Designing a Nanobody Against a Streptomyces Transcriptional Regulator

The target is a transcriptional regulator from Streptomyces, or possibly one domain of it. Its site is a largely helical surface that mixes hydrophobic and polar side chains and includes part of the N-terminal loop. The binder is a 117-residue nanobody with three complementarity-determining loops, CDR1 to CDR3. All structures and binding outcomes here are computed, not measured.

Target sequence: MAALDDPADPRAVLGAVLNEFLPLDEQRRSALRVFVAYYVRSLTDPALAEVFLHASQPLEQLVAGLIRQAGAAPGVDPGREADLLVSGVTGLGMDVLHGRRTLADVRTTLDHHLDRILPAR

Starting nanobody: QVQLVESGGGLVQAGGSLRLSCAASGILLAVMTPAWYRQDPGKQRALVARIDLLDNTNYDDSVKGRFTISRDNAKNTVHLQMNSLKPEDTAVYYCNAARYFFIVQYWGQGTQVTVSS

Computed backbone of the complex, before any changes:
């Protein structure tokens, strides 16, 4: 993955952020596998749970901020959308790892949702 | 492939300044927690400075007020401005980035900083 195509465009940045959680190449595929293994272990390991509890909020805040900057549609709550997107992209990434969904379908789903919450400006 | 490439090290007189840079490829630093570590001769790597996703910074007590970590998400780089350098700052400095909240970590090859008295 290279530098951003348009770092001033919050929609482009948001797309790049979400793409970090998809197995777009072997490096990201391997990293996502490691992450998922540790996430599952954290459900029964309190020390590891503390790491996840304290680390996840900055990402959700970043995503919510990007949604605000991109111009959320009326009635869209950027904080709630960020919560859903961060958890959802992880789940979609796992579906691709399993072979349950294709990467193309997952990207279409994410684009569809982003188009709903961030109308074209 | 993920690569972190440090630059800006070298020899400097005590009281001087250096600016370390780390260029990242294969990862997006905007969603990472970049950090600088250093390894004193004969010791293990120790955290020098870290910057989180919201740009909150954390510094080792020995460098606080003298060193500043920053990042440029547009250029995908992280920097360490080192002022008022002391001979005890002599070490190999390593760029570090962590994906997924420190679960998956990447390291640069290191750059030598030598502060002469």
């Amino acid at each position: 993955m290279a530098a951003l195509d348009d770092p001033a465009d919050p929609r482009a940045v948001l797309g790049a952020v979400l793409n970090e959680f998809l197995p777009l190449d072997e490096q990201r595929r391997s990293a996502l596998r490691v992450f998922v293994a540790y996430y599952v272990r954290s459900l029964t390991d309190p020390a590891l749970a503390e790491v996840f509890l304290h680390a996840s909020q900055p990402l959700e805040q970043l995503v919510a901020g990007l949604i605000r900057q991109a111009g959320a549609a009326p009635g869209v709550d950027p904080g709630r959308e960020a919560d859903l997107l961060v958890s959802g992209v992880t789940g979609l990434g796992m579906d691709v790892l399993h072979g349950r969904r294709t990467l193309a379908d997952v990207r279409t789903t994410l684009d569809h949702h982003l188009d709903r919450i961030l109308p074209a400006r | 492939q993920v690569q972190l490439v440090e630059s800006g090290g070298g020899l400097v007189q005590a009281g001087g300044s250096l600016r370390l840079s780390c260029a990242a490829s294969g990862i997006l630093l905007a969603v990472m927690t970049p950090a600088w570590y250093r390894q004193d001769p004969g010791k293990q790597r120790a955290l020098v400075a870290r910057i989180d996703l919201l740009d909150n910074t954390n510094y080792d007590d020995s460098v606080k007020g003298r060193f500043t970590i920053s990042r440029d998400n547009a250029k995908n780089t992280v920097h360490l401005q080192m002022n008022s350098l002391k001979p005890e700052d002599t070490a190999v400095y390593y760029c570090n980035a962590a994906r997924y909240f420190f679960i998956v970590q990447y390291w640069g090859q290191g750059t030598q900083v030598t502060v002469s008295s």

Residues are numbered sequentially along each chain, not by an antibody convention. Replacements are always in the binder. Each variant is built on the current lead and compared with it, beginning with the starting nanobody.

1. The first variant is Leu28Asp + Val31Pro + Phe101Leu. In CDR1, Leu28 rests on target Met1, Ala16 and Glu20, and Val31 on Val17 and Glu20; in CDR3, Phe101 meets target Ala55, Ser56 and Leu59. With these replacements in place, the binder is predicted to underperform the current lead, which is kept. No reliable binding arrangement emerges, so contacts cannot show which replacement is responsible.

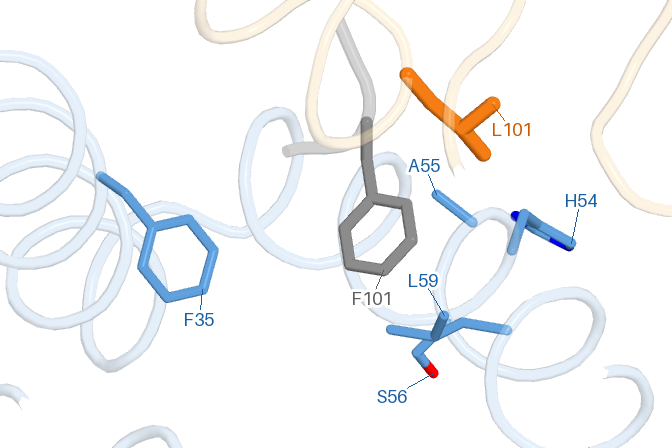
Phe101Leu, overlaid on the earlier design's pose near target Ala55, Ser56 and Leu59, with the old side chain gray, the new one orange and target residues blue. These views use one predicted model apiece and draw its polar contacts as dashes; a bond that most other predictions lack is treated as absent in the text.

2. Val31Pro alone alters the residue lying against target Val17 and Glu20. The variant shows much better predicted binding and becomes the current lead. Proline keeps both partners and adds target Phe21, while binder Leu28 reaches Val17 and the CDR2 leucines, 53 and 54, reach Leu62. The ring probably stiffens CDR1 in a shape that suits this hydrophobic patch, outweighing a lost hydrogen bond from binder Tyr100 to the target's Glu20 backbone.

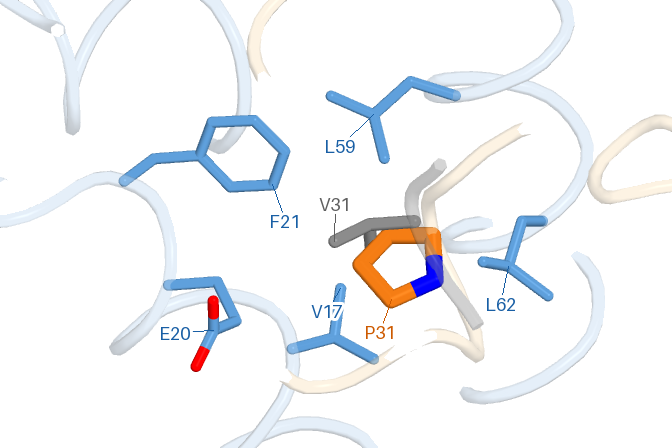
Val31Pro beside target Val17, Glu20 and Phe21.

3. Phe101Arg puts a charge in place of a ring that now touches target Ala55. Against the current lead, the variant loses heavily on predicted affinity and is discarded. Arginine packs against target Phe35 and forms a salt bridge with Glu60, but binder Tyr100 leaves Phe21 and Met32 leaves Glu20. In this setting, the new ion pair may come at the expense of neighboring packing.

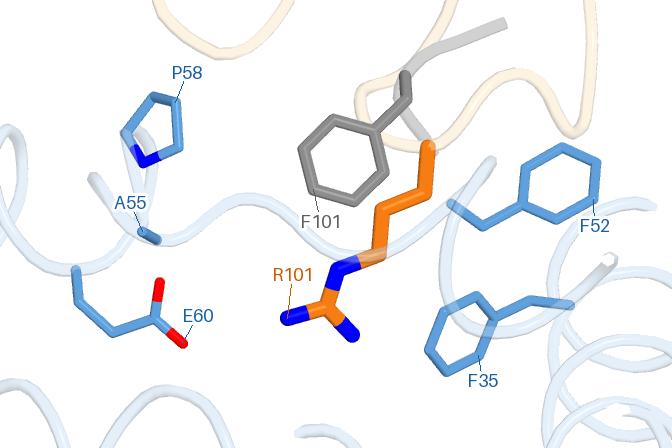
Phe101Arg with target Phe35, Ala55 and Glu60.

4. Ala30Ile enlarges a CDR1 side chain that only grazes target Val17 and Leu62. The binder is now expected to bind the target more readily, and the replacement is carried forward. Isoleucine packs against both residues, presumably filling hydrophobic space that alanine's methyl group leaves open.

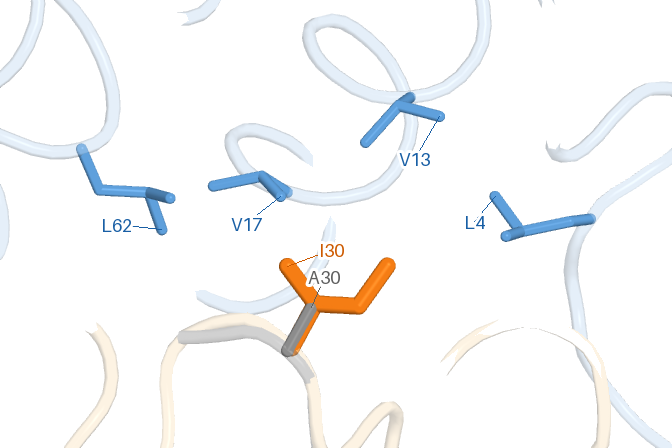
Ala30Ile near target Val17 and Leu62.

5. Phe101Arg returns in the Ile30 background, where the phenylalanine touches target Ala55 and Pro58. With arginine in place, the modelled binder appears to match the current lead, which stands. Arginine keeps Ala55, with neither the Glu60 salt bridge nor the packing losses of variant 3. Its effect seems to depend on where the flexible side chain settles.

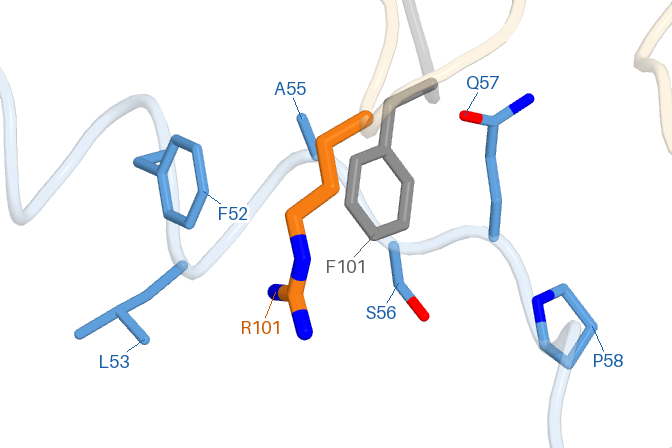
Phe101Arg near target Ala55 and Pro58.

6. Leu28Lys + Tyr100Met + Phe101Tyr spans two loops. Leu28 now packs against target Leu4, Ala16, Val17 and Glu20, Tyr100 against Phe21, Ala31, Leu32 and Phe35, and Phe101 against Ala55 and Pro58. The variant shows much poorer predicted binding and is dropped. The binder shifts: Met100 keeps tyrosine's partners and Tyr101 hydrogen-bonds to target Glu60, but Lys28 has no lasting contact and Ile30 loses Val17 and Leu62. Loosening of CDR1 is a plausible cause, though the replacements cannot be separated here.

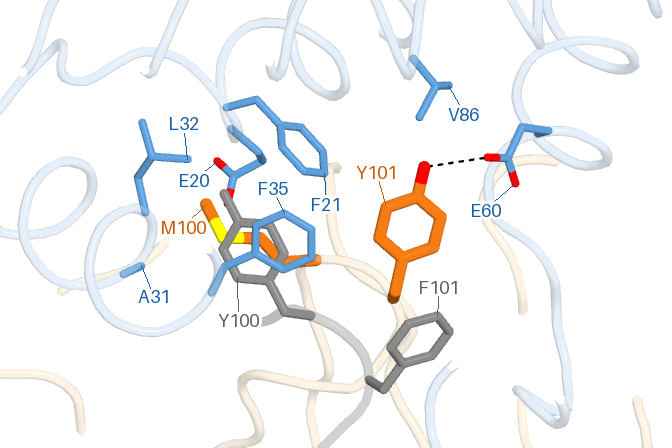
Tyr100Met + Phe101Tyr among target Phe21, Ala31, Leu32, Phe35 and Glu60.

7. In Pro34Leu + Phe101Arg + Phe102Gly, only Phe101 starts with steady target contacts, at Ala55 and Pro58. Against the current lead, the variant wins on predicted affinity, and all three replacements are retained. Arg101 lies against target Val51 and Phe52, while binder Leu34 and Gly102 make no lasting contact. Elsewhere, the Gly26 backbone hydrogen-bonds to target Arg28, and Ile30 loses Leu62. Removing a proline and adding a glycine may let the loops settle differently, but no single replacement can be credited.

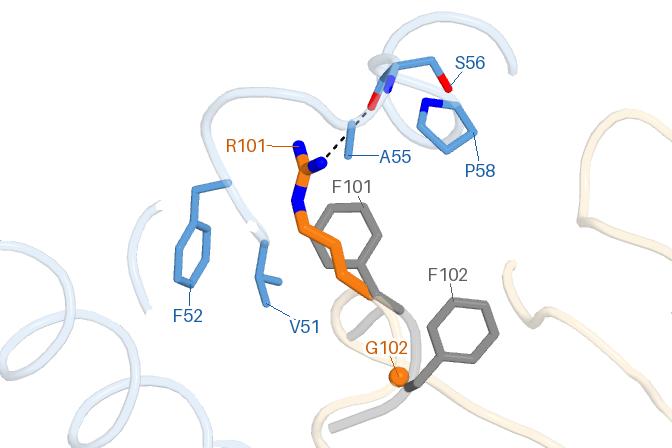
Phe101Arg + Phe102Gly near target Val51, Phe52 and Ala55.

8. Leu28Glu introduces an acid where leucine covers target Leu4, Ala16, Val17 and Glu20 and makes a backbone hydrogen bond to Glu20. The binder is now expected to bind far less readily, so leucine stays. Glutamate merely brushes target Arg28, the binder shifts, and its Ile30 and Pro31 lose Val17 and Phe21, respectively. A negative charge probably suits neither the hydrophobic patch nor the nearby Glu20.

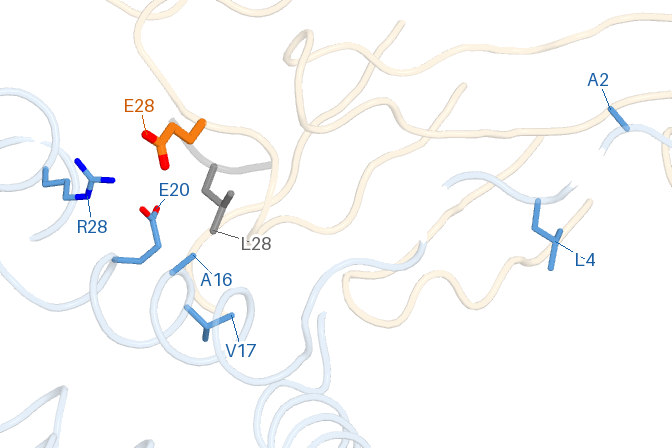
Leu28Glu with target Leu4, Ala16, Val17, Glu20 and Arg28.

9. Ile30Thr places a smaller, more polar side chain where isoleucine touches target Val17. With threonine in place, the binder is predicted to match the current lead, and isoleucine is kept. Threonine, also β-branched, preserves the Val17 contact, which may be most of what this position supplies.

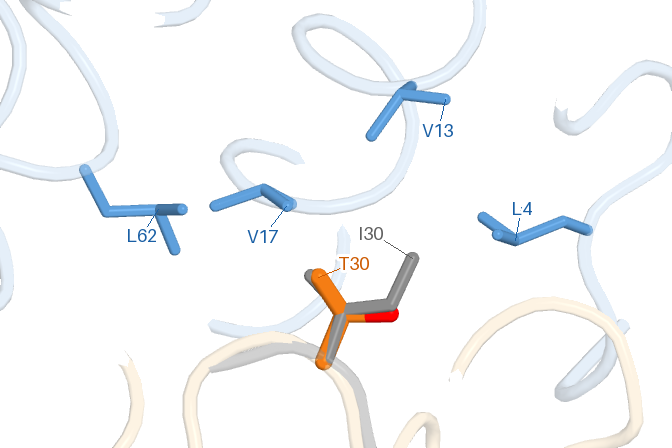
Ile30Thr near target Val17 and Leu62.

10. Pro31Leu + Val104Tyr + Tyr106Gln replaces the proline on target Val17 and Phe21, the CDR3 valine on Ala31 and Val34, and a tyrosine that packs against and hydrogen-bonds to Gln27. The variant shows much poorer predicted binding and is set aside. Leu31 trades target Val17 for Glu20, Tyr104 keeps only Ala31, and Gln106 disengages. Giving up proline's rigidity would be consistent with variant 2, but the CDR3 losses may also contribute.

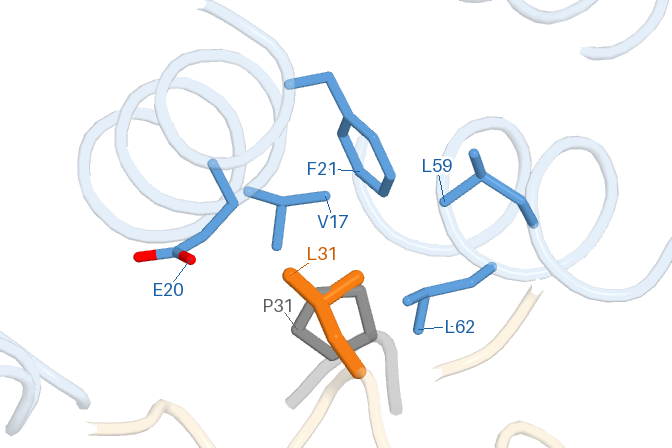
Pro31Leu beside target Val17, Glu20 and Phe21.

11. Leu28Lys, this time alone, replaces the leucine on target Leu4, Ala16, Val17 and Glu20. Against the current lead, the variant loses heavily on predicted affinity and is not kept. Lysine retains Ala16, Glu20 and the backbone hydrogen bond, but loses Leu4 and Val17 and forms no salt bridge. Since either charge fares badly, hydrophobic packing seems to be what matters here.

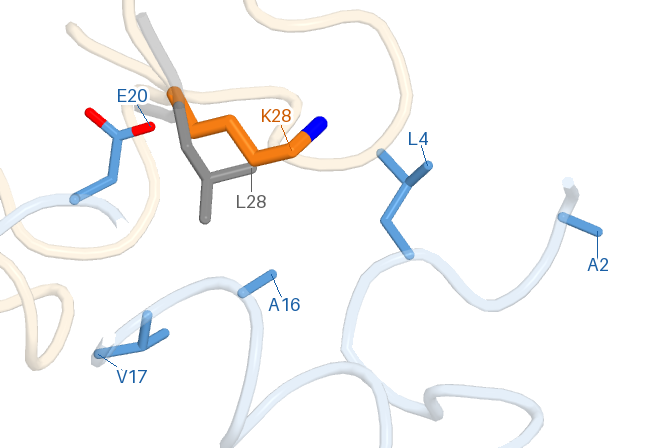
Leu28Lys with target Leu4, Ala16, Val17 and Glu20.

12. Ile30Met offers a longer, unbranched side chain at the contact with target Val17. The binder is expected to bind the target as before, and the current lead stands. Methionine also reaches target Val13, Leu62 and Leu66. The wider contact brings no evident benefit, perhaps because ordering a flexible side chain carries a cost.

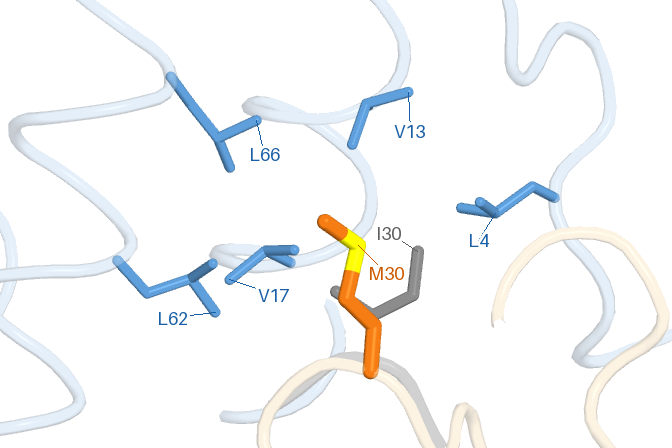
Ile30Met among target Val13, Val17, Leu62 and Leu66.

13. Gly26Arg + Tyr100Arg + Ile103Val changes the CDR1 glycine bonded to target Arg28, the tyrosine on Phe21, Ala31, Leu32 and Phe35, and the CDR3 isoleucine on Phe35, Tyr38 and Val51. With these in place, the modelled binder appears to underperform the current lead, which remains. Arg26 forms a salt bridge with target Asp25, Arg100 hydrogen-bonds to Thr90, and Val103 touches only Val34 and Tyr38. The new polar links may not repay the lost packing and hydrogen bonds, including Tyr106's to target Gln27.

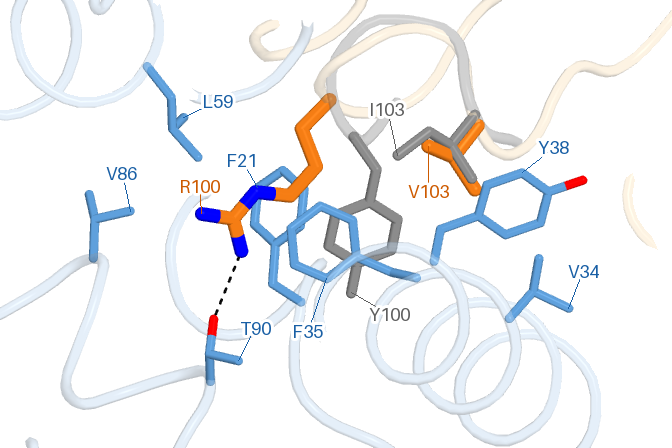
Tyr100Arg + Ile103Val with target Phe21, Val34, Phe35, Tyr38 and Thr90.

14. Next is Ile27Phe + Ile103Tyr + Tyr106Val. Ile27, in CDR1, skims target Ala2, Glu20 and Arg28; Ile103 rests on Phe35, Tyr38 and Val51; and Tyr106 engages Gln27. The variant shows poorer predicted binding and is discarded. Phe27 remains peripheral, Tyr103 exchanges target Phe35 for Phe52, and Val106 loses Gln27. Valine cannot supply tyrosine's hydrogen bond, although its share of the decline is unknown.

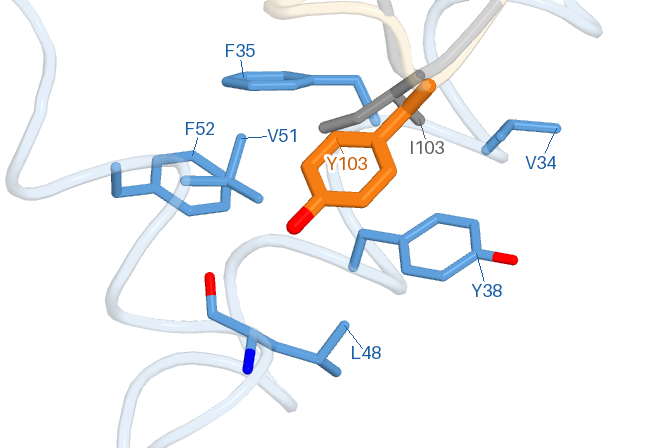
Ile103Tyr near target Phe35, Tyr38, Val51 and Phe52.

15. Val104Met lengthens the side chain resting on target Ala31 and Val34. Against the current lead, the variant ties on predicted affinity, so valine stays. Methionine touches the same residues, suggesting that valine already covers the useful surface.

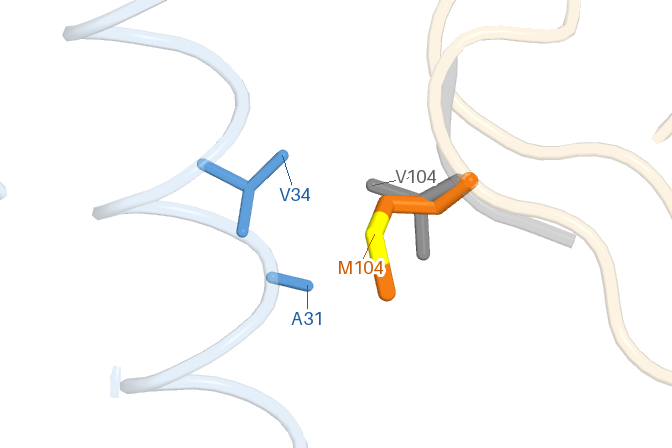
Val104Met beside target Ala31 and Val34.

16. Leu28Ser puts a small, uncharged polar residue in place of the leucine on target Leu4, Ala16, Val17 and Glu20. The binder is expected to bind less readily, and leucine is retained. Only the backbone hydrogen bond to Glu20 survives. The penalty is milder than with glutamate or lysine, suggesting that lost packing costs something and a charge costs more.

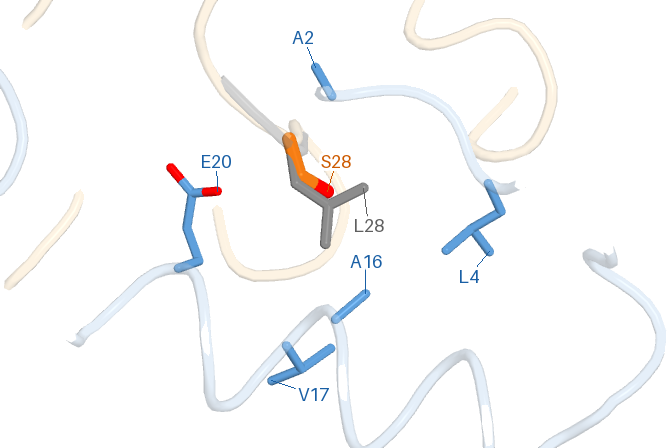
Leu28Ser with target Leu4, Ala16, Val17 and Glu20.

17. Tyr100Asp substitutes a short acid for the ring on target Phe21, Ala31, Leu32 and Phe35. With aspartate in place, the binder is predicted to match the current lead, which is unchanged. Aspartate keeps only Phe35, while binder Arg99 gives up its salt bridge to target Glu20, leaves the like-charged Arg28 and packs against Phe21 and Ala31. This rearrangement may compensate, though the contacts do not fully explain the tie.

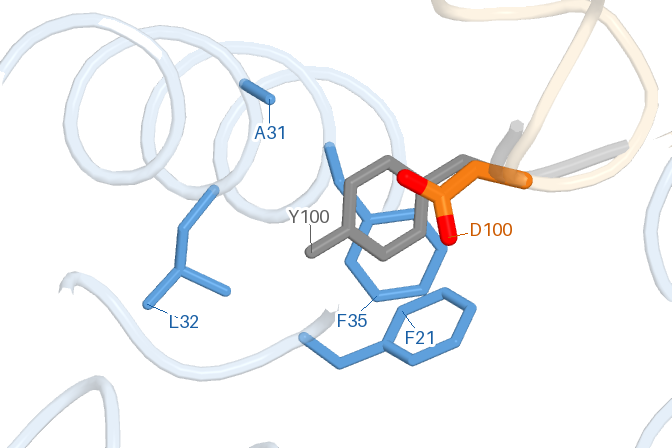
Tyr100Asp among target Phe21, Ala31, Leu32 and Phe35.

18. Arg101Leu removes the charge from the side chain lying on target Val51 and Phe52. The variant shows essentially unchanged predicted binding, and arginine stays. Leucine keeps both contacts and adds target Ala55, so arginine probably contributes here through its hydrocarbon portion more than its charge.

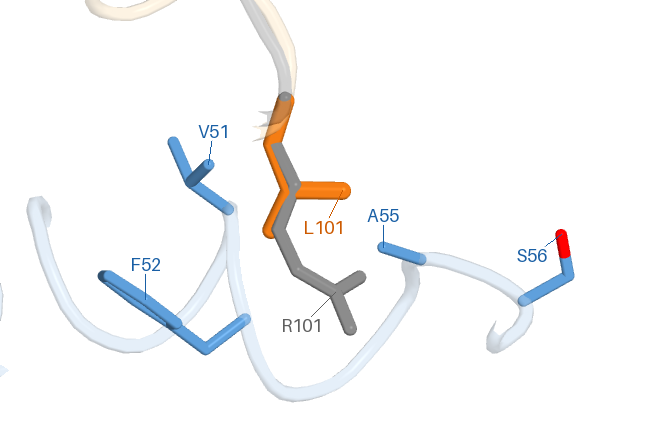
Arg101Leu near target Val51, Phe52 and Ala55.

The best design overall is variant 7, which carries Ala30Ile + Val31Pro + Pro34Leu + Phe101Arg + Phe102Gly. It is predicted to bind far better than the starting nanobody, with a confidently modelled interface.

Final nanobody: QVQLVESGGGLVQAGGSLRLSCAASGILLIPMTLAWYRQDPGKQRALVARIDLLDNTNYDDSVKGRFTISRDNAKNTVHLQMNSLKPEDTAVYYCNAARYRGIVQYWGQGTQVTVSS

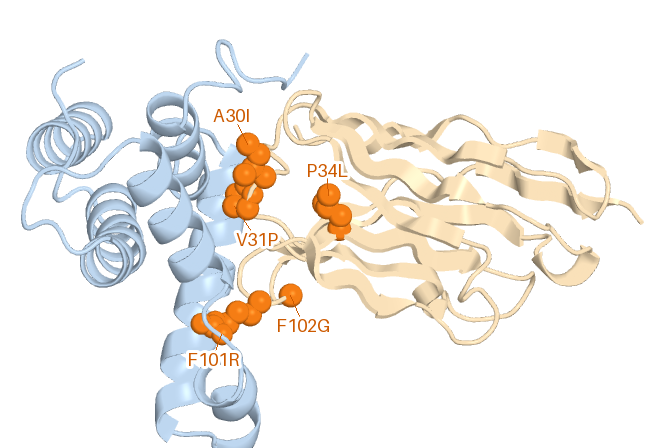
The whole final complex, with the target pale blue, the binder pale orange and side chains that differ from the start shown as orange spheres.

The predictions favor, above all, a CDR1 fitted to the hydrophobic surface around target Val17 and Phe21. That means leucine at binder position 28, proline at 31, and a side chain at 30 large enough to reach Val17, with isoleucine, threonine and methionine performing alike. The CDR2 leucines, never varied, cover target Pro58 and Leu62.

CDR3 appears more tolerant. Position 100 accepts tyrosine or aspartate, 104 valine or methionine, and 101 arginine or leucine in the final background. Gly26, Ile103 and Tyr106 are prudent to keep, although they are replaced only in combinations, all of which fare worse. The predictions disfavor small polar and especially charged residues at 28, and new salt bridges gained at the expense of existing packing.